# Redesigning a helical minibinder against an SRPBCC family protein

A phenylalanine in a target loop was the most distinctive residue of this site, in an SRPBCC family protein from Chloroflexota. Leucines, isoleucines and a methionine made up an oily patch with it, bordered by lysine and arginine.

Target sequence: MVEINREVIIDASLERIFVYLSKPGNLPDIWPSLILIKNERLLPNGGYSFQWEYKMFGMHFKGTGEYTHIVPNQWFTVTIKGNLESVITWTFRPNDGQTRVTFTIEYQTPLPILNRIGKMIIENMNEREADLILANLQAIFTGNQSKNR

Starting minibinder: SDIEEIENLLEETEELLEELEELKEEYKFTKEQNATYEDYAEAYEAHEEIIEEIKNEDVTEEEYEELISLFEGFKDNVEEFLEDVEYKAENQ

Predicted starting complex, target first:
Amino acid sequence: MVEINREVIIDASLERIFVYLSKPGNLPDIWPSLILIKNERLLPNGGYSFQWEYKMFGMHFKGTGEYTHIVPNQWFTVTIKGNLESVITWTFRPNDGQTRVTFTIEYQTPLPILNRIGKMIIENMNEREADLILANLQAIFTGNQSKNR
Amino acid sequence: SDIEEIENLLEETEELLEELEELKEEYKFTKEQNATYEDYAEAYEAHEEIIEEIKNEDVTEEEYEELISLFEGFKDNVEEFLEDVEYKAENQ
């Protein structure tokens, strides 16, 4: 079990960021290793179930995901099942007119051997991925703000 | 031997990456194709580091089977990417 926790401050309304991240179809635009999202289905809790394909360490993985707990404009979780298993938590807090977005992911290595051989390599790659995800998210909302007409 | 099989798989993967690099020179890769190539180049370096770790560890036969599957999967994915690039280049 490995945990990554990262946060970023974004110059945009909390509601806009929350809505953006609540739609799984938007995730491939910010998550470089996420190849695709498909077969999205709205759930009674207001979130989605979906299918995903993911690349890691030169391998391809696939499975299903589900938004499992949603507190509007505060936080939500996404449970990932299949070849990779993880729990993702997105948390949103106001921060002096901007938004603090916290990204937490708990995951298991895809193969037991990778807990011993190549462990640091895999962890470093995944930490860089998390940093890229948040940088890409920030870029979507805080790039050229003059385009906010 | 198991380590030789893993080394051969990585050598085959290197050859596929060299073919991709040659195609990059002849055909202009899209932004997405370049990113995919760079991802695989990085993964290749990581696999080389794993081989060095294997040499310093007591690796069981079951663990070798997992490692072989890992290296085979990497090779297959790079090959699939090469085939996709070749198809798109032929249809320009």
């Amino acid at each position: 079990m490995v945990e990554i926790n990262r946060e970023v401050i974004i110059d945009a309304s909390l509601e806009r960021i929350f809505v953006y991240l609540s739609k799984p179809g938007n995730l491939p635009d910010i998550w470089p290793s996420l190849i695709l999202i498909k077969n999205e289905r709205l759930l009674p809790n207001g979130g989605y179930s979906f299918q995903w394909e993911y690349k890691m360490f030169g391998m391809h993985f696939k499975g299903t995901g589900e938004y499992t707990h949603i507190v509007p404009n505060q936080w939500f979780t996404v449970t990932i099942k299949g070849n990779l298993e993880s729990v993702i938590t997105w948390t949103f807090r106001p921060n002096d007119g901007q938004t603090r977005v916290t990204f937490t992911i708990e995951y298991q290595t895809p193969l037991p051997i990778l807990n011993r051989i190549g462990k640091m390599i895999i962890e470093n790659m995944n930490e860089r991925e998390a940093d890229l995800i948040l940088a890409n998210l920030q870029a979507i909302f805080t790039g050229n703000q003059s385009k906010n007409r | 031997s198991d380590i030789e099989e893993i080394e051969n798989l990585l050598e085959e993967t290197e050859e596929l990456l060299e073919e991709l690099e040659e195609l990059k020179e002849e055909y202009k890769f899209t932004k997405e194709q370049n990113a995919t190539y760079e991802d695989y180049a990085e993964a290749y370096e990581a696999h080389e580091e794993i081989i060095e770790e294997i040499k310093n560890e007591d690796v069981t036969e079951e663990e070798y089977e997992e490692l072989i599957s890992l290296f085979e999967g990497f090779k297959d994915n790079v090959e699939e990417f090469l085939e996709d690039v070749e198809y798109k280049a032929e249809n320009q």

The binder's second helix met target Phe57 and Ile121, its third reached from target Ile113 to Gly58, and the loop between them touched target Arg116. All structures and effects below were computed, and none was confirmed by experiment.

Replacements always refer to the binder. Each design was compared with the parent, meaning the best design up to that point.

## Alanine 43 to isoleucine, glutamate 63 to alanine

The predicted interface after these replacements was far less stable, and no reliable pose emerged. Ala43 had rested against target Phe57, where isoleucine may have been too bulky. Glu63 had touched target Ile113 and paired with Arg116, a salt bridge that alanine cannot form. Either change could have been responsible.

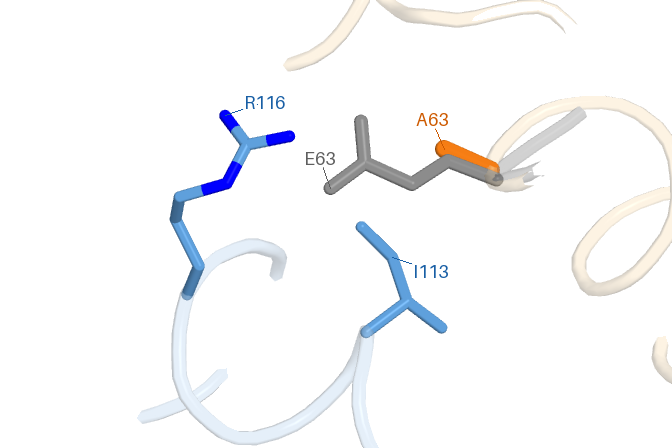
Glutamate 63 to alanine, overlaid on the parent's pose near target Ile113 and Arg116, with the old side chain gray, the new orange and target residues blue. In every panel, a dashed line is a polar contact in that particular model; some don't hold up in repeat predictions, and the text doesn't count them.

## Glutamate 42 to aspartate, glutamate 57 to lysine

Predicted affinity turned out essentially unchanged, and the parent was kept. The shorter Asp42 lost the salt bridge to target Arg128. Lys57 gave up target Ile117 and the charge pairing with Arg116, instead hydrogen bonding to that arginine's backbone. Neither salt bridge appeared essential.

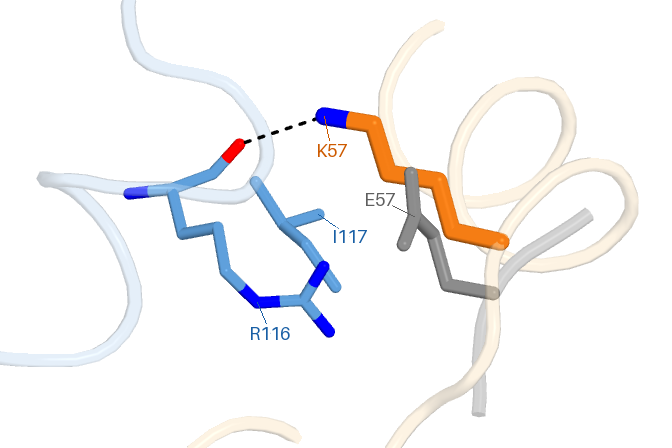
Glutamate 57 to lysine beside target Arg116 and Ile117.

## Threonine 36 to tyrosine, valine 59 to arginine, phenylalanine 74 to serine, asparagine 77 to threonine

Modelled binding suffered severely, leaving the binder's position uncertain. Thr36 and Val59 had only grazed target Lys55 and Arg116, respectively. Phe74 had covered target Gly58, and Asn77 had hydrogen bonded to its backbone. Glycine leaves room for a flat ring to lie close, so losing Phe74 was one plausible cause.

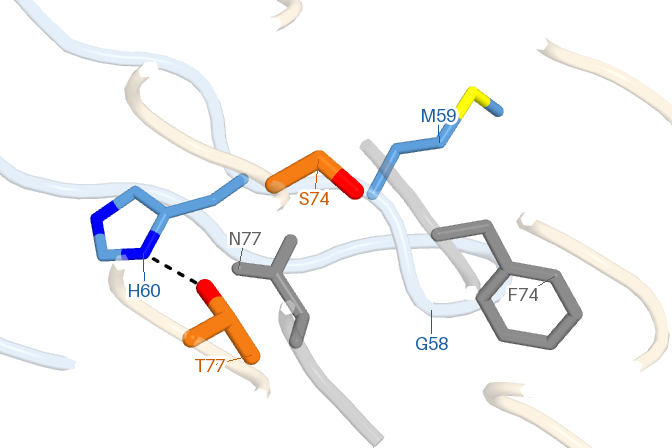
Asparagine 77 to threonine and phenylalanine 74 to serine near target Gly58, Met59 and His60.

## Glutamate 57 to asparagine, leucine 70 to phenylalanine

This variant was predicted to bind more avidly and became the parent. In the third helix, Leu70 had touched target Phe57, Met59 and Leu111; Phe70 exchanged the methionine contact for Leu114, which binder Ile50 now also reached. In the loop, Asn57 kept target Ile117 but lost the salt bridge.

Hydrogen bonds from binder Tyr40, Glu53 and Glu66 also disappeared. Better filling of the oily patch by the larger ring probably outweighed these losses, although neither replacement was tested alone.

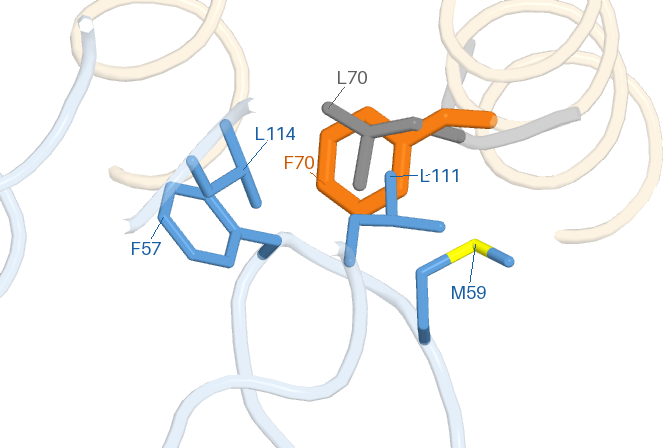
Leucine 70 to phenylalanine among target Phe57, Met59, Leu111 and Leu114.

## Aspartate 58 to glutamine, phenylalanine 70 to asparagine

The modelled interface was much less stable, with no dependable placement. Asp58 had bonded to target Arg116 through its own backbone, which glutamine could also offer. Suspicion therefore fell on Asn70, a small polar group replacing a ring among hydrophobic neighbors.

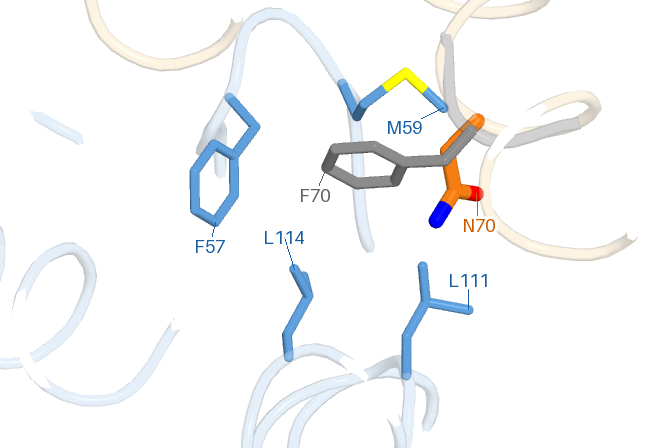
Phenylalanine 70 to asparagine, overlaid on the parent's pose among target Phe57, Met59, Leu111 and Leu114.

## Aspartate 39 to tryptophan, glutamate 42 to tryptophan, alanine 43 to leucine, asparagine 77 to methionine

Computed affinity fell sharply, and the binder shifted. The salt bridges from Asp39 to target Lys55 and from Glu42 to target Arg128 vanished as both tryptophans settled around Arg128. Met77 touched target Lys55 instead of bonding to Gly58. Leu43 moved to target Met125, and binder Ala46 and Ile50 also left target Phe57. The new contacts apparently could not make up for releasing that ring.

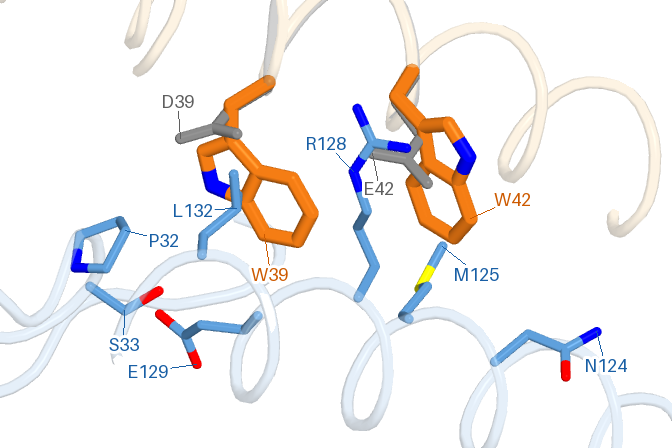
Aspartate 39 and glutamate 42 to tryptophan near target Met125, Arg128 and Leu132, with the parent overlaid on the new pose.

## Glutamate 49 to serine, isoleucine 50 to valine, glutamate 53 to tyrosine, glutamate 63 to leucine

Predicted binding deteriorated greatly, and the complex could not be modelled convincingly. Glu49 had leaned on target Ile121, Ile50 on target Phe57 and Leu114, and Glu53 on target Ile117. Shortening the first two may have opened gaps, while Leu63 removed the charge facing target Arg116.

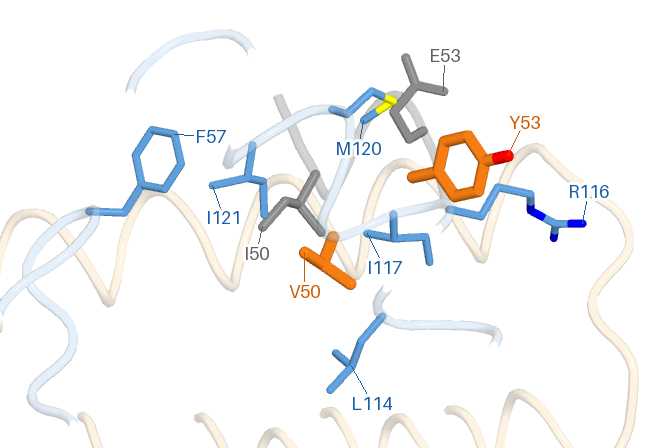
Isoleucine 50 to valine and glutamate 53 to tyrosine near target Phe57, Leu114 and Ile117.

## Glutamate 49 to tyrosine, phenylalanine 70 to aspartate

This design was expected to bind far less avidly and had no trustworthy pose. Tyrosine added bulk where Glu49 had met target Ile121. Aspartate put a charge in the oily pocket that Phe70 had filled, where shedding water would probably be costly.

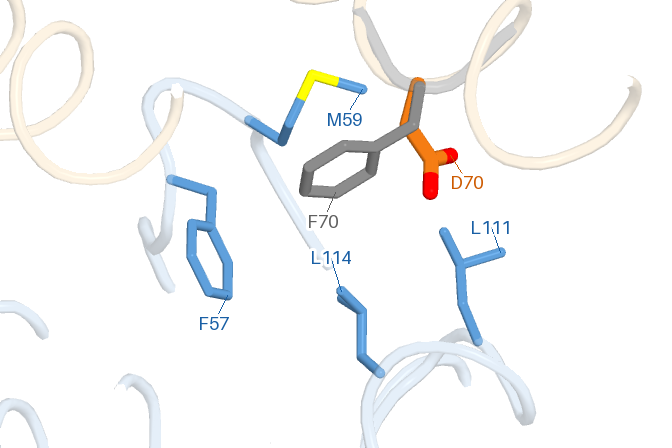
Phenylalanine 70 to aspartate, overlaid on the parent's pose among target Phe57, Met59, Leu111 and Leu114.

## Glutamate 63 to aspartate, asparagine 77 to arginine

The interface was predicted to be less stable. Asp63 still met target Ile113 and Arg116, while Arg77 kept the bond to target Gly58 and added Met59. Elsewhere, contacts with target Ile121 grew, but binder Glu42, Asn57 and Asp58 lost their partners. The shorter acid or longer base may have nudged the binder out of register.

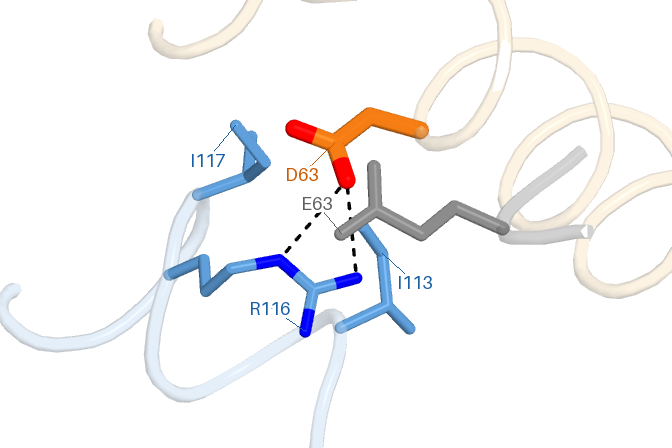
Glutamate 63 to aspartate beside target Ile113, Arg116 and Ile117.

## Glutamate 66 to glycine, phenylalanine 70 to tryptophan

Modelled affinity stayed about level, so the parent remained. Position 66 only skimmed the target before and after. Trp70 preserved the phenylalanine's contacts and extended to target Met59, Phe61 and Pro110. The pocket thus accepted a larger ring, though glycine's tendency to destabilize helices may have masked a benefit.

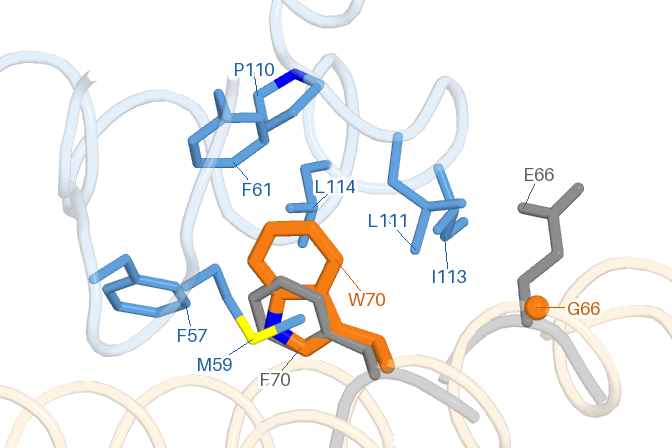
Phenylalanine 70 to tryptophan and glutamate 66 to glycine near target Phe57, Phe61, Pro110 and Leu111.

## Histidine 47 to isoleucine, asparagine 57 to lysine, phenylalanine 70 to methionine, glycine 73 to tyrosine

Computed binding suffered heavily, and no clear arrangement was found. His47 and Phe70 had both touched target Phe57, and both rings were now gone. Tyrosine may also have crowded target Met59, which Gly73 had just brushed. Lys57, replacing a contact with target Ile117, was a weaker suspect, having been tolerated earlier.

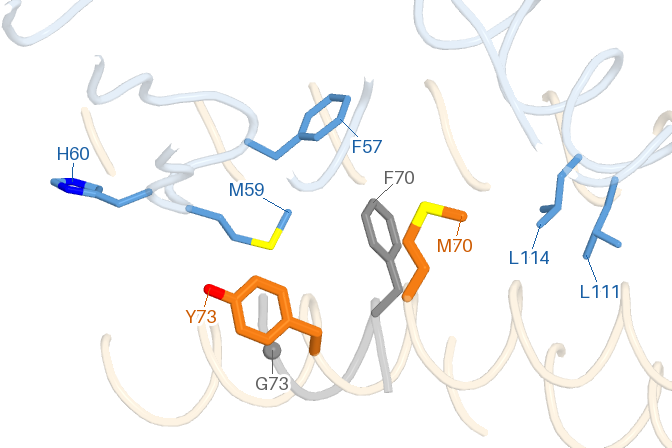
Phenylalanine 70 to methionine and glycine 73 to tyrosine near target Phe57, Met59 and His60.

## Glutamate 63 to methionine, phenylalanine 70 to tyrosine, glycine 73 to leucine, phenylalanine 74 to arginine

Far less avid binding was predicted, without a credible pose. The replacements removed the acid facing target Arg116, introduced a hydroxyl at the oily pocket, added bulk near target Met59 and substituted a charge for the ring over target Gly58. Their separate effects could not be resolved.

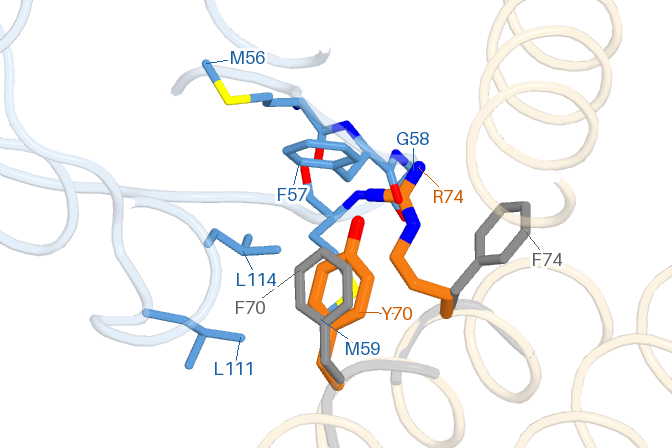
Phenylalanine 70 to tyrosine and phenylalanine 74 to arginine, overlaid on the parent's pose near target Phe57, Gly58 and Leu111.

## Alanine 43 to valine, glutamate 49 to tyrosine

The computed interface was markedly less stable. Val43 kept target Phe57 and added Gly58, while Tyr49 kept target Ile121 and added Met120. Target Ile117 also gained neighbors, although binder Asp39 lost its salt bridge to target Lys55. These contacts did not readily explain so large a decline; the added bulk may have disturbed the seating of the second helix.

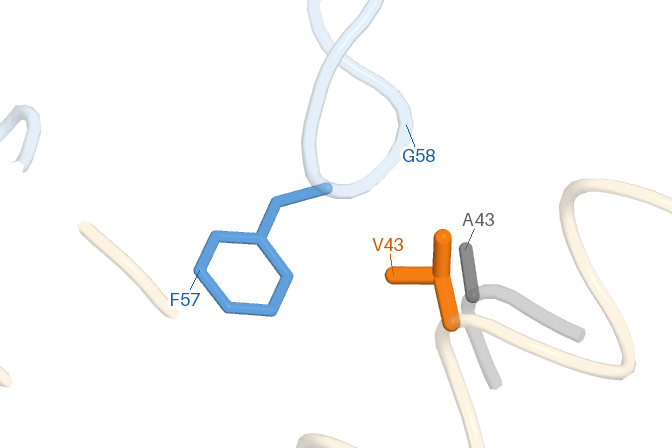
Alanine 43 to valine beside target Phe57 and Gly58.

## Leucine 9 to isoleucine, alanine 46 to threonine, glutamate 66 to aspartate, asparagine 77 to serine

Predicted affinity turned out higher, and this design became the parent. Position 9, in the first helix, had no lasting target contact. Thr46 met target Phe57 as alanine had, and Ser77 preserved the backbone bond to target Gly58. Asp66 settled against target Leu111, which glutamate had only brushed, and binder Phe74 gained target Met59. The fit seemed to have tightened, but no single replacement could be credited.

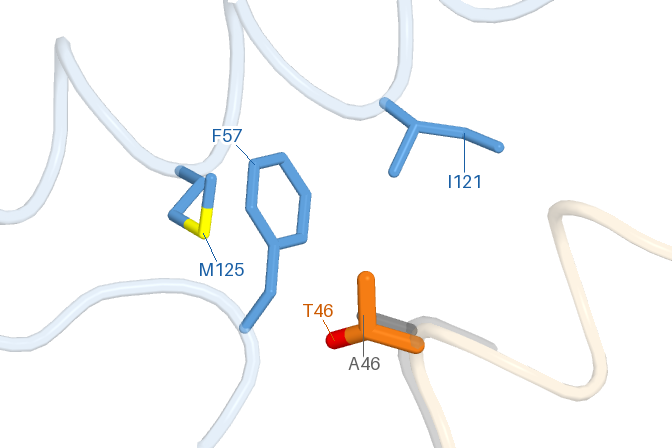
Alanine 46 to threonine near target Phe57, Ile121 and Met125.

## Aspartate 2 to leucine, glutamate 49 to glutamine

Modelled binding was practically unaffected, and the parent was retained. Position 2 stayed off the interface, and Gln49 lay against target Ile121 just as glutamate had. Shape seemed to matter more than charge there.

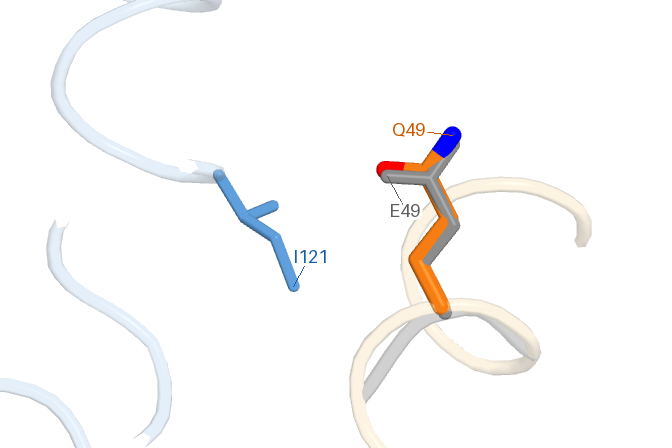
Glutamate 49 to glutamine beside target Ile121.

## Alanine 43 to lysine, asparagine 57 to leucine, glutamate 63 to leucine, phenylalanine 70 to arginine

This variant was expected to bind much less avidly and could not be placed reliably. Lys43 and Arg70 brought long, positive side chains to positions that had touched target Phe57, a likely mismatch. Leu63 also forfeited the salt bridge to target Arg116, while Leu57 altered the contact with target Ile117.

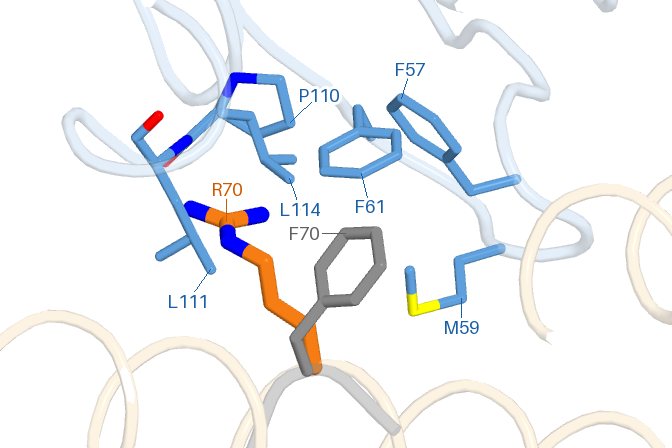
Phenylalanine 70 to arginine, overlaid on the parent's pose near target Phe57, Met59, Leu111 and Leu114.

## Glutamate 49 to tyrosine, glutamate 53 to phenylalanine

Predicted interface stability dropped steeply, and the pose became doubtful. The glutamates had rested against target Ile121 and Ile117, respectively. Although rings often suit isoleucine, this edge may have favored flexible chains whose carbons touch the target while their polar tips remain in water.

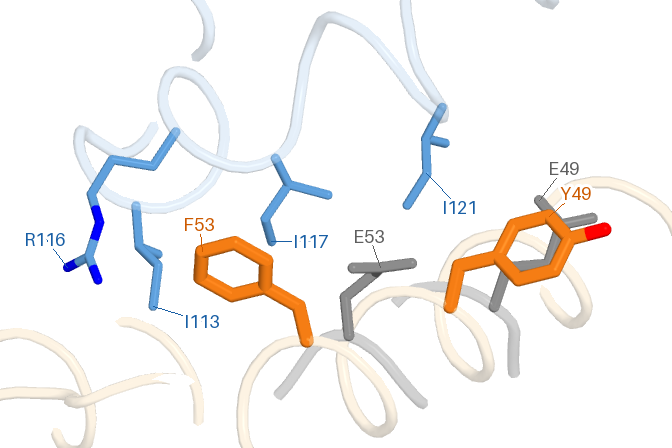
Glutamate 53 to phenylalanine and glutamate 49 to tyrosine near target Ile117 and Ile121.

## Glutamate 49 to serine, glutamate 53 to tyrosine, aspartate 58 to leucine, serine 77 to alanine

Computed affinity was far lower, with no well-defined complex. Ser49 was perhaps too short for target Ile121 and Tyr53 too bulky beside target Ile117. Leu58 changed the loop residue whose backbone had bonded to target Arg116, and Ala77 lacked a hydroxyl for target Gly58. Any of these might have contributed.

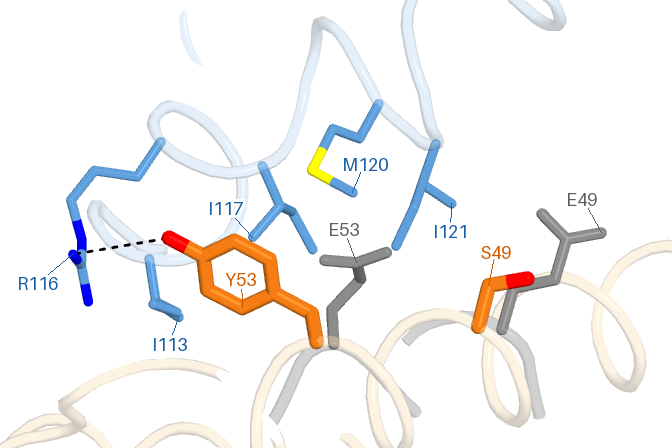
Glutamate 53 to tyrosine and glutamate 49 to serine near target Ile117, Met120 and Ile121.

## The resulting design

The best design overall carried Ile9, Thr46, Asn57, Asp66, Phe70 and Ser77. Its interface was modelled with confidence, and its predicted binding far exceeded that of the start.

Final sequence: SDIEEIENILEETEELLEELEELKEEYKFTKEQNATYEDYAEAYETHEEIIEEIKNNDVTEEEYEDLISFFEGFKDSVEEFLEDVEYKAENQ

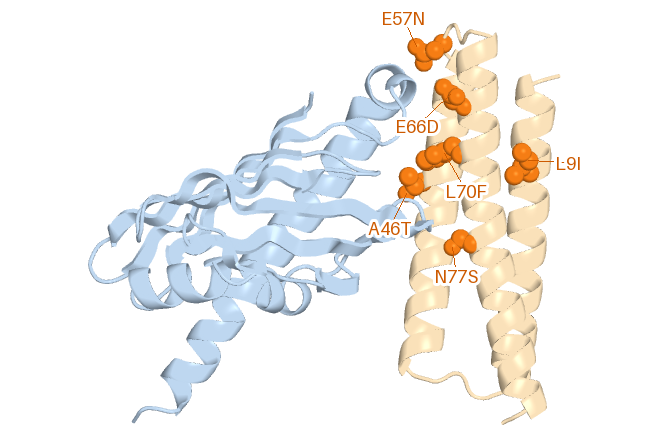
The final complex, with the target pale blue, the binder pale orange and side chains differing from the start as orange spheres.

## What the target asked of a binder

The predictions favored enclosing target Phe57 with binder Ala43, Thr46, Ile50 and Phe70. Position 70 suited a large hydrophobic ring that also reached target Leu111 and Leu114: phenylalanine, or tryptophan without evident gain. Position 43 appeared to need a small side chain, since every enlargement accompanied a large decline.

Around this center, the models favored Phe74 over target Gly58 and Met59, a small hydrogen-bonding residue at 77, and Asp66 against target Leu111. Binder Leu67 and Glu63 covered target Ile113, with the glutamate also pairing with Arg116. Along the target's Ile117 and Ile121, flexible polar chains were preferred: glutamate at 53, and glutamate or glutamine at 49. The salt bridges from positions 42 and 57 seemed dispensable.

The predictions argued against polar or charged groups at 70, rings at 49 and 53, bulk at 43 and 73, and loss of the acid at 63 or the ring at 74. Because replacements always came in groups, each of these preferences remained an inference.